Substitutions in a minibinder for PrtN

The target was the pyocin activator protein PrtN.

Target sequence: MSDLVKRLESQFNTALLPAETVRVNFFPHLSEDTFNRRARANDLGFPIIRTDRSQKAAMFVHVDDLASYLESRRTVAVHEHVTLSRSMSHA

Starting binder sequence: PTEEEEREADLRRLRGYERMAEQFKRSLQEQERRDGPTPAVRANIRIVKKDLAKVRRAIRERQ

In silico complex, binder last:
Amino acid sequence: MSDLVKRLESQFNTALLPAETVRVNFFPHLSEDTFNRRARANDLGFPIIRTDRSQKAAMFVHVDDLASYLESRRTVAVHEHVTLSRSMSHA
Amino acid sequence: PTEEEEREADLRRLRGYERMAEQFKRSLQEQERRDGPTPAVRANIRIVKKDLAKVRRAIRERQ
């Protein structure tokens, strides 16, 4: 966890990233509109920091939360890989 | 907490966001000067400028 946080902070030189920067670098498969809709609905799997309650508020992501999310997704992917490899071996 | 206490807390948070966003913008601009423009750095500069405008507007609305 701390190693990924250090890498993200080194890459971006900040602990707090604009949400659109996160989208461009980590979710390029989502359009800006789709990403923002999910962010406002708290549907991305990590917290979004809104600067106020406005629909037009700036949105940020803390690198700790992004790192936790990425590690979580890695853990799920490893589990699926191991499960599928075991299933294919028994076939 | 009173409405005034809530407004002052909001301003403190917003000014913190403003400082962090200004720092990020400066870092990107320095990177661009040092290494030359790239599409990625230019995009991040545009993004942070847009967010700074939003944060600064939110600050003005509370003053």
């Amino acid at each position: 966890m701390s190693d990924l946080v250090k890498r993200l902070e080194s890459q971006f030189n900040t602990a707090l990233l604009p949400a659109e920067t996160v989208r461009v670098n980590f979710f390029p498969h989502l359009s800006e509109d789709t990403f923002n809709r999910r962010a406002r609905a708290n549907d991305l799997g990590f917290p979004i920091i809104r600067t106020d309650r406005s629909q037009k508020a700036a949105m940020f992501v803390h690198v700790d939360d992004l790192a936790s999310y990425l590690e979580s997704r890695r853990t799920v992917a490893v589990h699926e890989h191991v499960t599928l490899s075991r299933s294919m071996s028994h076939a | 907490p009173t409405e005034e206490e809530e407004r002052e807390a909001d301003l403190r948070r917003l000014r913190g966001y403003e400082r962090m966003a200004e720092q990020f913008k400066r870092s990107l601009q320095e990177q661009e000067r040092r290494d030359g423009p790239t599409p990625a750095v230019r995009a991040n500069i545009r993004i942070v400028k847009k967010d700074l405008a939003k944060v600064r507007r939110a600050i003005r609305e509370r003053q």

All structures and binding effects described here came from computed predictions rather than measurements.

The first step made p.Met20Glu in the binder's first helix, where methionine rested against target Leu16. The design ranked better and became the running best. Glutamate kept that contact, and binder Asp51 picked up target Phe60. Perhaps a polar tip suited this spot beside target Thr14, though the contacts did not settle it.

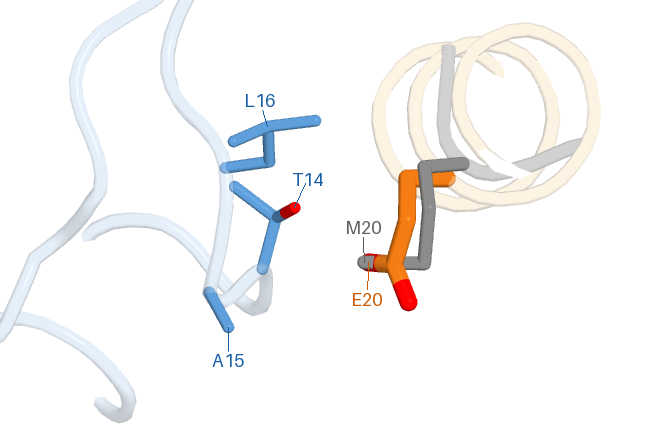
Binder p.Met20Glu, with the old side chain gray, the new one orange, and target Thr14, Ala15 and Leu16 blue. Throughout, dashed lines are the polar contacts of just the one model drawn; the text counts only contacts that most of the models share.

Step two paired p.Phe24Tyr with p.Arg62Leu. In the first helix, Phe24 lay against target Phe12, Thr14 and Pro18; in the second, Arg62 grazed target Asp52. The pair was predicted to bind far worse. Tyrosine kept the same partners and leucine had none, while binder Asn44 lost its hydrogen bond to target Thr21 and binder Tyr17 left target Thr51. The added hydroxyl may have fitted this largely nonpolar patch poorly, but neither substitution was tested alone.

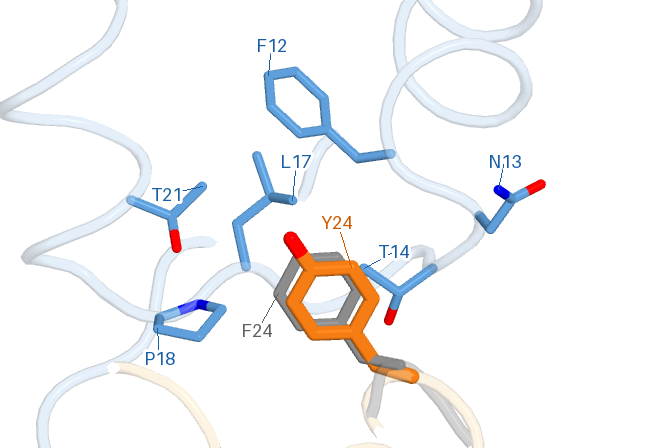
Binder p.Phe24Tyr with target Phe12, Asn13, Thr14, Leu17, Pro18 and Thr21.

Next came p.Ser27Thr and p.Lys54Asp. Ser27, in the first helix, hydrogen-bonded to target Asn13; Lys54, in the second, bonded to the backbone of target Lys56 and leaned on Ala58. The design ranked far lower, and no reliable binding arrangement emerged. Aspartate could not donate lysine's hydrogen bond, and threonine's methyl may have crowded its site.

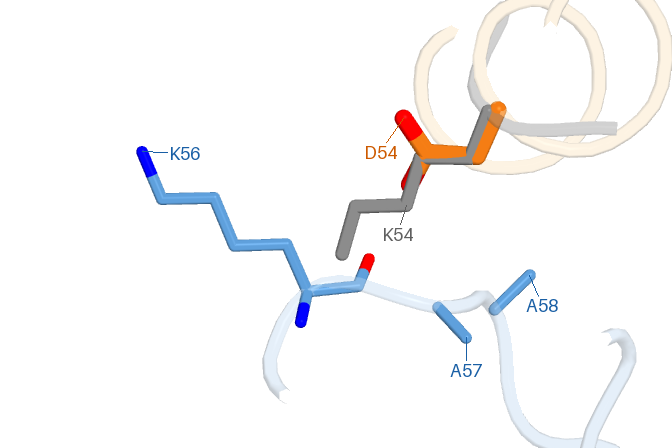
Binder p.Lys54Asp with target Lys56, Ala57 and Ala58.

Step four combined p.Glu4Asp and p.Leu14Ile in the first helix. Glu4 had no lasting target contact, while Leu14 sat against target Thr51. This was a predicted gain, and both were carried forward. Asp4 remained unengaged, Ile14 only brushed Thr51, and binder Arg13 gained a hydrogen bond to the backbone of target Arg50. That bond may have helped, whichever substitution allowed it.

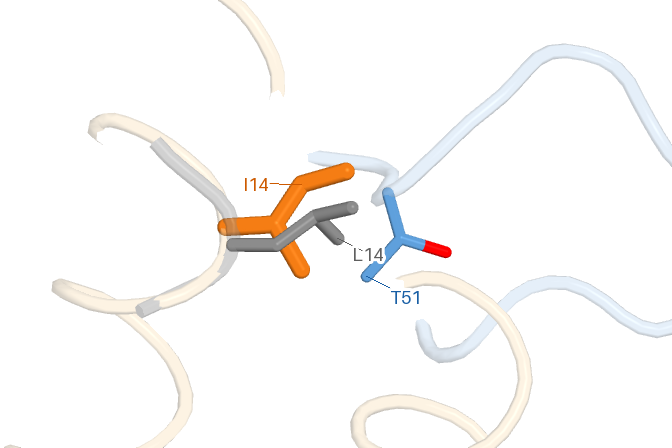
Binder p.Leu14Ile with target Thr51.

In step five, p.Ile14Lys and p.Ala21Gly replaced first-helix residues that lightly touched target Thr51 and Phe60, respectively. Predicted binding was much weaker. Lysine bonded to the Thr51 backbone and other hydrogen bonds appeared, but glycine made no steady contact and binder Arg13 lost its bond. Glycine's tendency to loosen helices may have outweighed the additions.

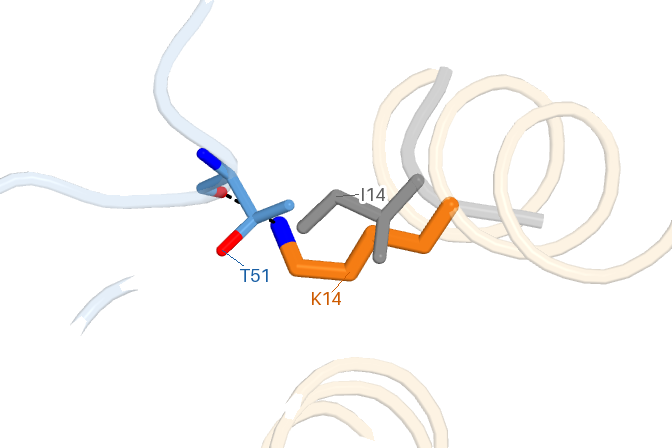
Binder p.Ile14Lys with target Thr51.

Step six tried p.Lys50Asn in the second helix, where lysine just reached target Glu32. The ranking was essentially unchanged, and the running best stayed. Asparagine had no steady partner, suggesting that the original contact mattered little.

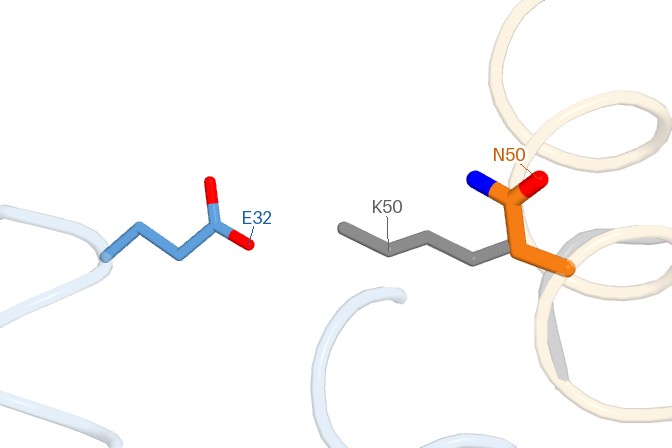
Binder p.Lys50Asn with target Glu32.

Step seven joined p.Glu20Trp, at the contact with target Leu16, to p.Lys50His, near target Glu32. A large predicted loss followed. Histidine made no lasting contact, while tryptophan bonded to target Thr14 and spread across Leu16, Leu17, Pro18 and Phe60. Binder Arg13 lost its bond and binder Val55 left Phe60. Since position 50 had tolerated asparagine, the bulky ring was the likelier cause, perhaps displacing its neighbors.

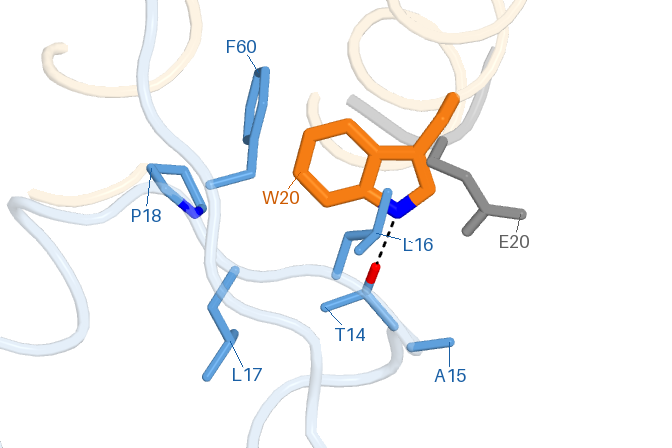
Binder p.Glu20Trp with target Thr14, Ala15, Leu16, Leu17, Pro18 and Phe60.

Then came p.Arg13Glu and p.Lys54Trp. Arg13, in the first helix, bonded to the backbone of target Arg50, and Lys54 lay on target Ala58. The design ranked far worse, with no trustworthy placement on the target. Glutamate could not donate a bond to a backbone carbonyl, and tryptophan may have been too broad; their effects could not be separated.

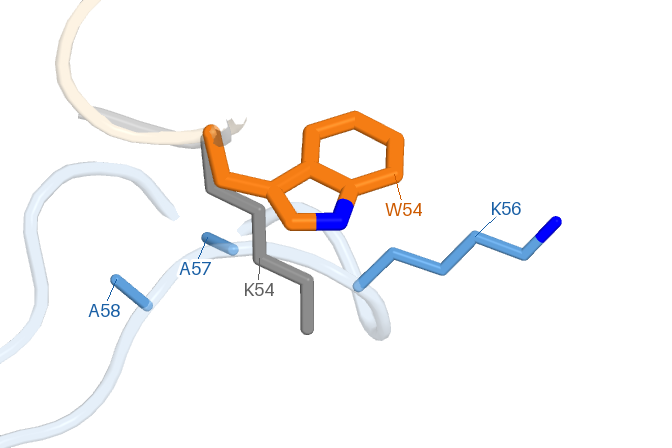
Binder p.Lys54Trp with target Lys56, Ala57 and Ala58.

Step nine made p.Glu20Met beside target Leu16, along with p.Glu61Asn, at a second-helix glutamate near the similarly charged target Asp52. The pair was predicted to bind more weakly. Asparagine removed that repulsion and methionine touched target Ala15 and Leu16, but binder Tyr17 lost target Thr51. The result was consistent with the first step's preference for glutamate.

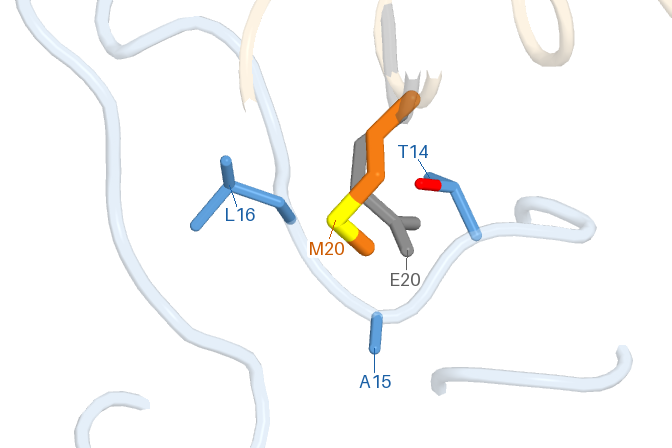
Binder p.Glu20Met with target Thr14, Ala15 and Leu16.

In step ten, p.Phe24Leu replaced the ring lying against target Phe12, Thr14 and Pro18. The design ranked much lower and could not be placed with confidence. Leucine was also hydrophobic, so the patch probably needed phenylalanine's size and flat face.

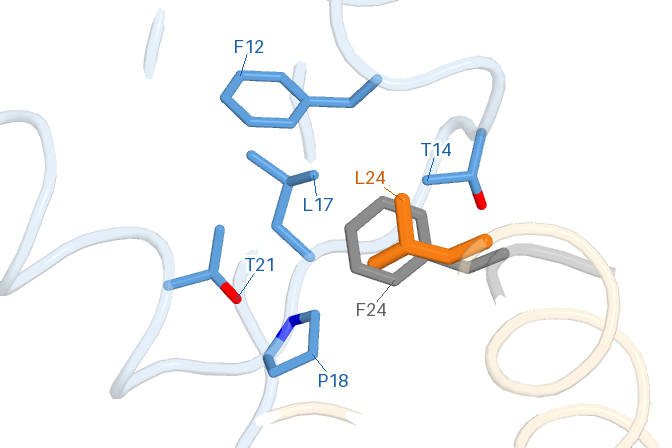
Binder p.Phe24Leu with target Phe12, Thr14, Leu17, Pro18 and Thr21.

Step eleven made p.Ile47Val in the second helix, where isoleucine met target Pro18 and Glu20. Binding was predicted to be far worse. Valine kept both partners, and binder Lys54 regained its bond to the target Lys56 backbone, so the contacts did not explain the drop. Being one carbon smaller, valine may have filled the space less snugly.

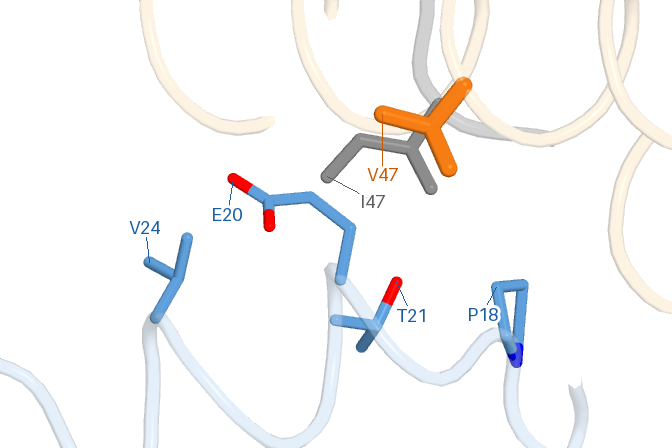
Binder p.Ile47Val with target Pro18, Glu20, Thr21 and Val24.

Step twelve brought p.Tyr17Phe and p.Ala58Ser. Tyr17, in the first helix, covered target Leu16, Ile49 and Thr51; Ala58, in the second, skimmed target Thr51 and Asp52. The design ranked worse. Phenylalanine added target Phe60, serine bonded to Asp52, and binder Arg57 bonded to the target Lys56 backbone. However, binder Arg13 lost its bond and binder Asp51 left Phe60, possibly cancelling those additions.

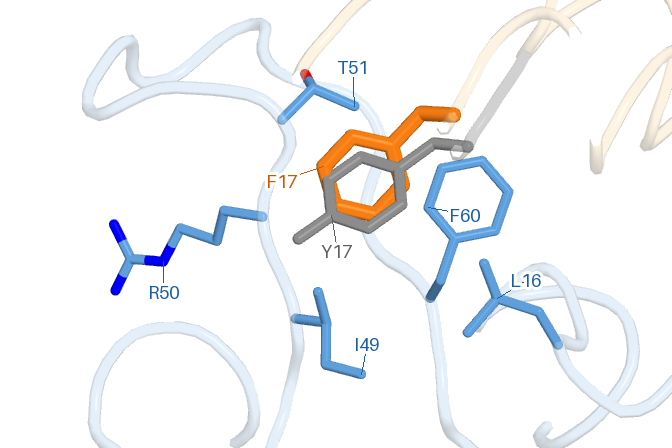
Binder p.Tyr17Phe with target Leu16, Ile49, Arg50, Thr51 and Phe60.

Step thirteen coupled p.Ile14Leu, at the light contact with target Thr51, to p.Tyr17Ile, over target Leu16, Ile49 and Thr51. The design was predicted to bind more tightly and became the running best. The restored leucine settled against Thr51, while isoleucine met Leu16, Ile49 and Phe60. Binder Arg13 added a bond to the Thr51 backbone, and binder Lys54 bonded to that of target Lys56. A compact hydrophobic residue at 17 may have let the helices seat better, though the credit belonged to the pair.

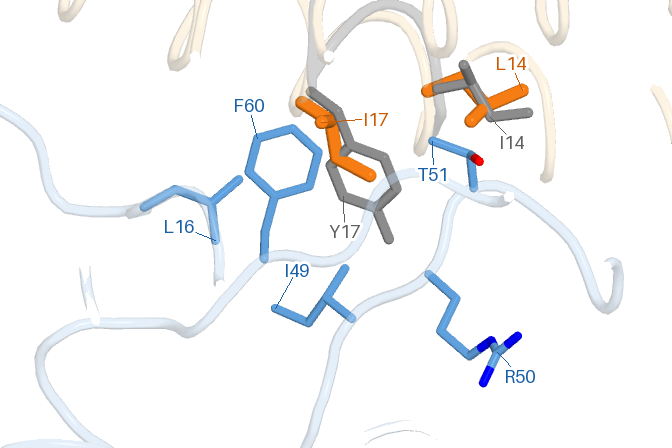
Binder p.Tyr17Ile and p.Ile14Leu with target Leu16, Ile49, Arg50, Thr51 and Phe60.

Step fourteen tried p.Pro1Ser at the binder's tip and p.Ala40Leu in the second helix; neither old residue had a steady target contact. The ranking held about level, and neither was kept. Serine stayed unengaged and leucine brushed target Val24 and Asn25. Binder Glu20 gained a backbone bond to target Thr14 and binder Phe24 reached target Thr21, apparently to little effect.

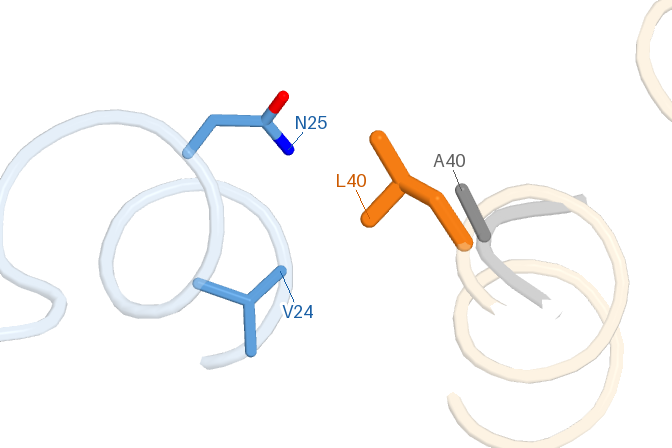
Binder p.Ala40Leu with target Val24 and Asn25.

Next, p.Asp51Trp replaced a second-helix residue resting on target Ala58 and Phe60. The predicted loss was large. Tryptophan kept those partners, added target Pro18 and Glu20, and bonded to the Met59 backbone, but binder Val48 lost Pro18. The ring probably crowded an already fitted surface.

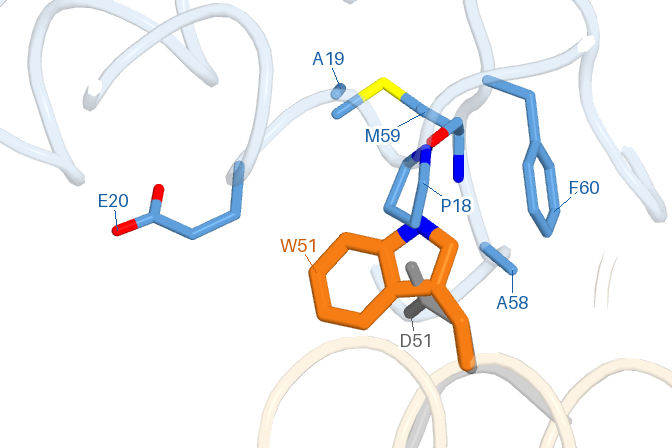
Binder p.Asp51Trp with target Pro18, Ala19, Glu20, Ala58, Met59 and Phe60.

Step sixteen tested p.Ala40Leu alone, at the alanine with no regular target partner. Predicted binding was about the same, and alanine stayed. The contacts of step fourteen reappeared, with leucine seemingly too peripheral to matter.

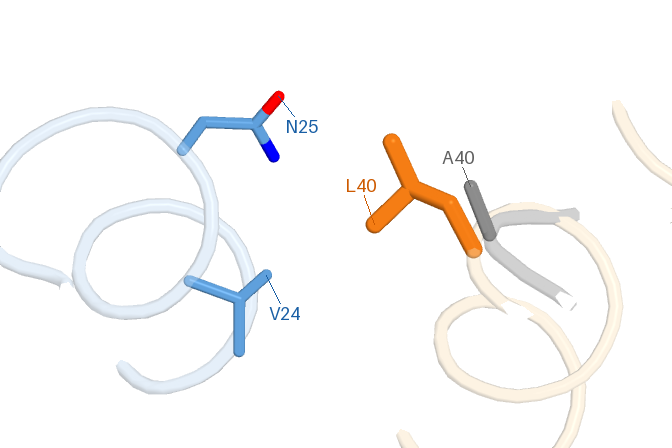
Binder p.Ala40Leu with target Val24 and Asn25.

Step seventeen combined p.Ala40Leu with p.Arg56Gln, both at second-helix positions lacking steady target contacts. The design ranked similarly and was not adopted. Leucine again grazed target Val24 and Asn25, and glutamine found no partner. Binder Ser27 lost its bond to target Asn13, which suggested that this bond was dispensable here.

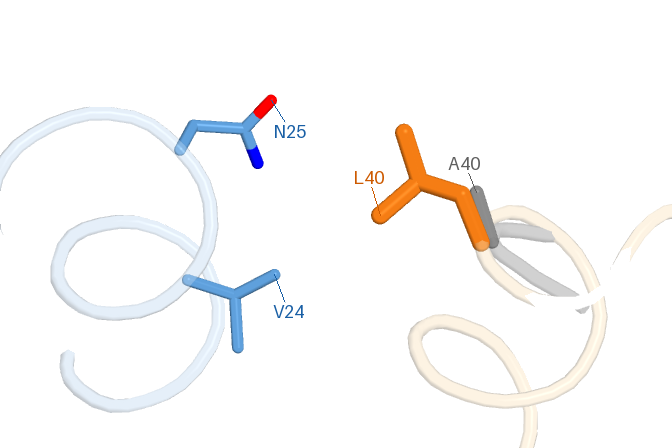
Binder p.Ala40Leu with target Val24 and Asn25.

Step eighteen made p.Ile17Thr and p.Ile47Arg. Ile17 lay against target Leu16, Ile49 and Phe60, and Ile47 against target Pro18 and Glu20. The pair was predicted to bind far worse, and no dependable complex was modelled. Making both hydrophobic contacts polar probably undermined the interface, despite the opposite charge Glu20 offered arginine.

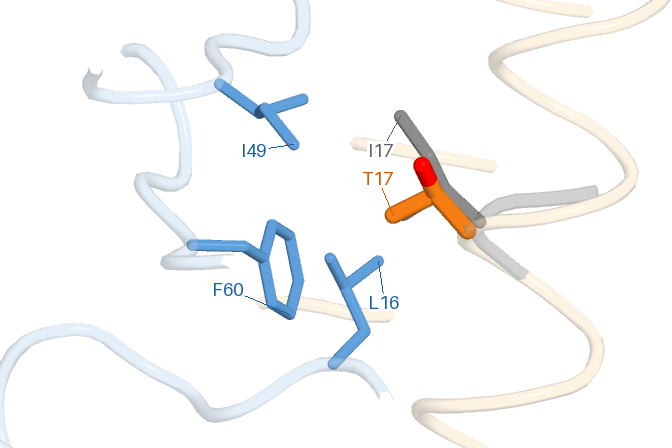
Binder p.Ile17Thr with target Leu16, Ile49 and Phe60.

The best design overall came from step thirteen, carrying p.Glu4Asp, p.Tyr17Ile and p.Met20Glu. It ranked far higher than the start, with a confidently predicted interface.

Final binder sequence: PTEDEEREADLRRLRGIEREAEQFKRSLQEQERRDGPTPAVRANIRIVKKDLAKVRRAIRERQ

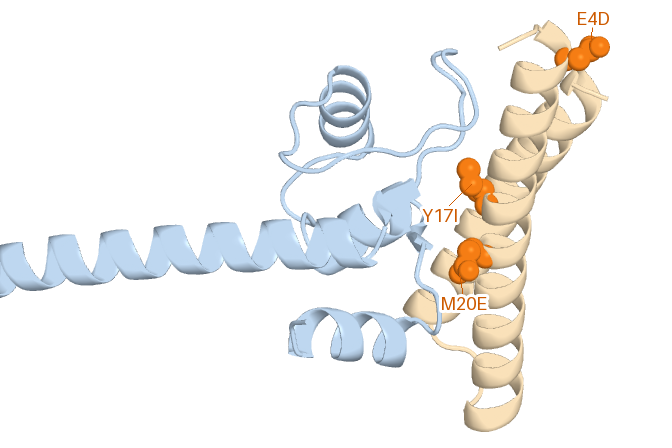
The whole final complex, with the target pale blue, the binder pale orange, and side chains that differ from the start as orange spheres.

For PrtN, the predictions favored closely fitted hydrophobic side chains on both binder helices. The firmest evidence was for phenylalanine at 24, against target Phe12, Thr14, Leu17 and Pro18, and isoleucine at 47, against target Pro18 and Glu20. Binder Ile17 and Val55 met target Phe60, binder Val48 met Pro18, and leucine or isoleucine at 14 served beside target Thr51.

Around these, the favored design placed polar side chains: glutamate at 20 by target Thr14 and Leu16, a small aspartate at 51 by target Ala58 and Phe60, and long hydrogen-bond donors at 13 and 54 reaching the target backbone. Binder Ser27 and Asn44 bonded to target Asn13 and Thr21, while binder positions 1, 40, 50 and 56 tolerated some change.

The predictions argued against shrinking binder residues 24 or 47 and against tryptophan at 51. Less certainly, since these came in pairs, they disfavored tyrosine at 24, tryptophan at 20 or 54, glycine at 21, acidic residues at 13 or 54, and polar residues at 17 or 47. They rewarded fit more reliably than added contacts.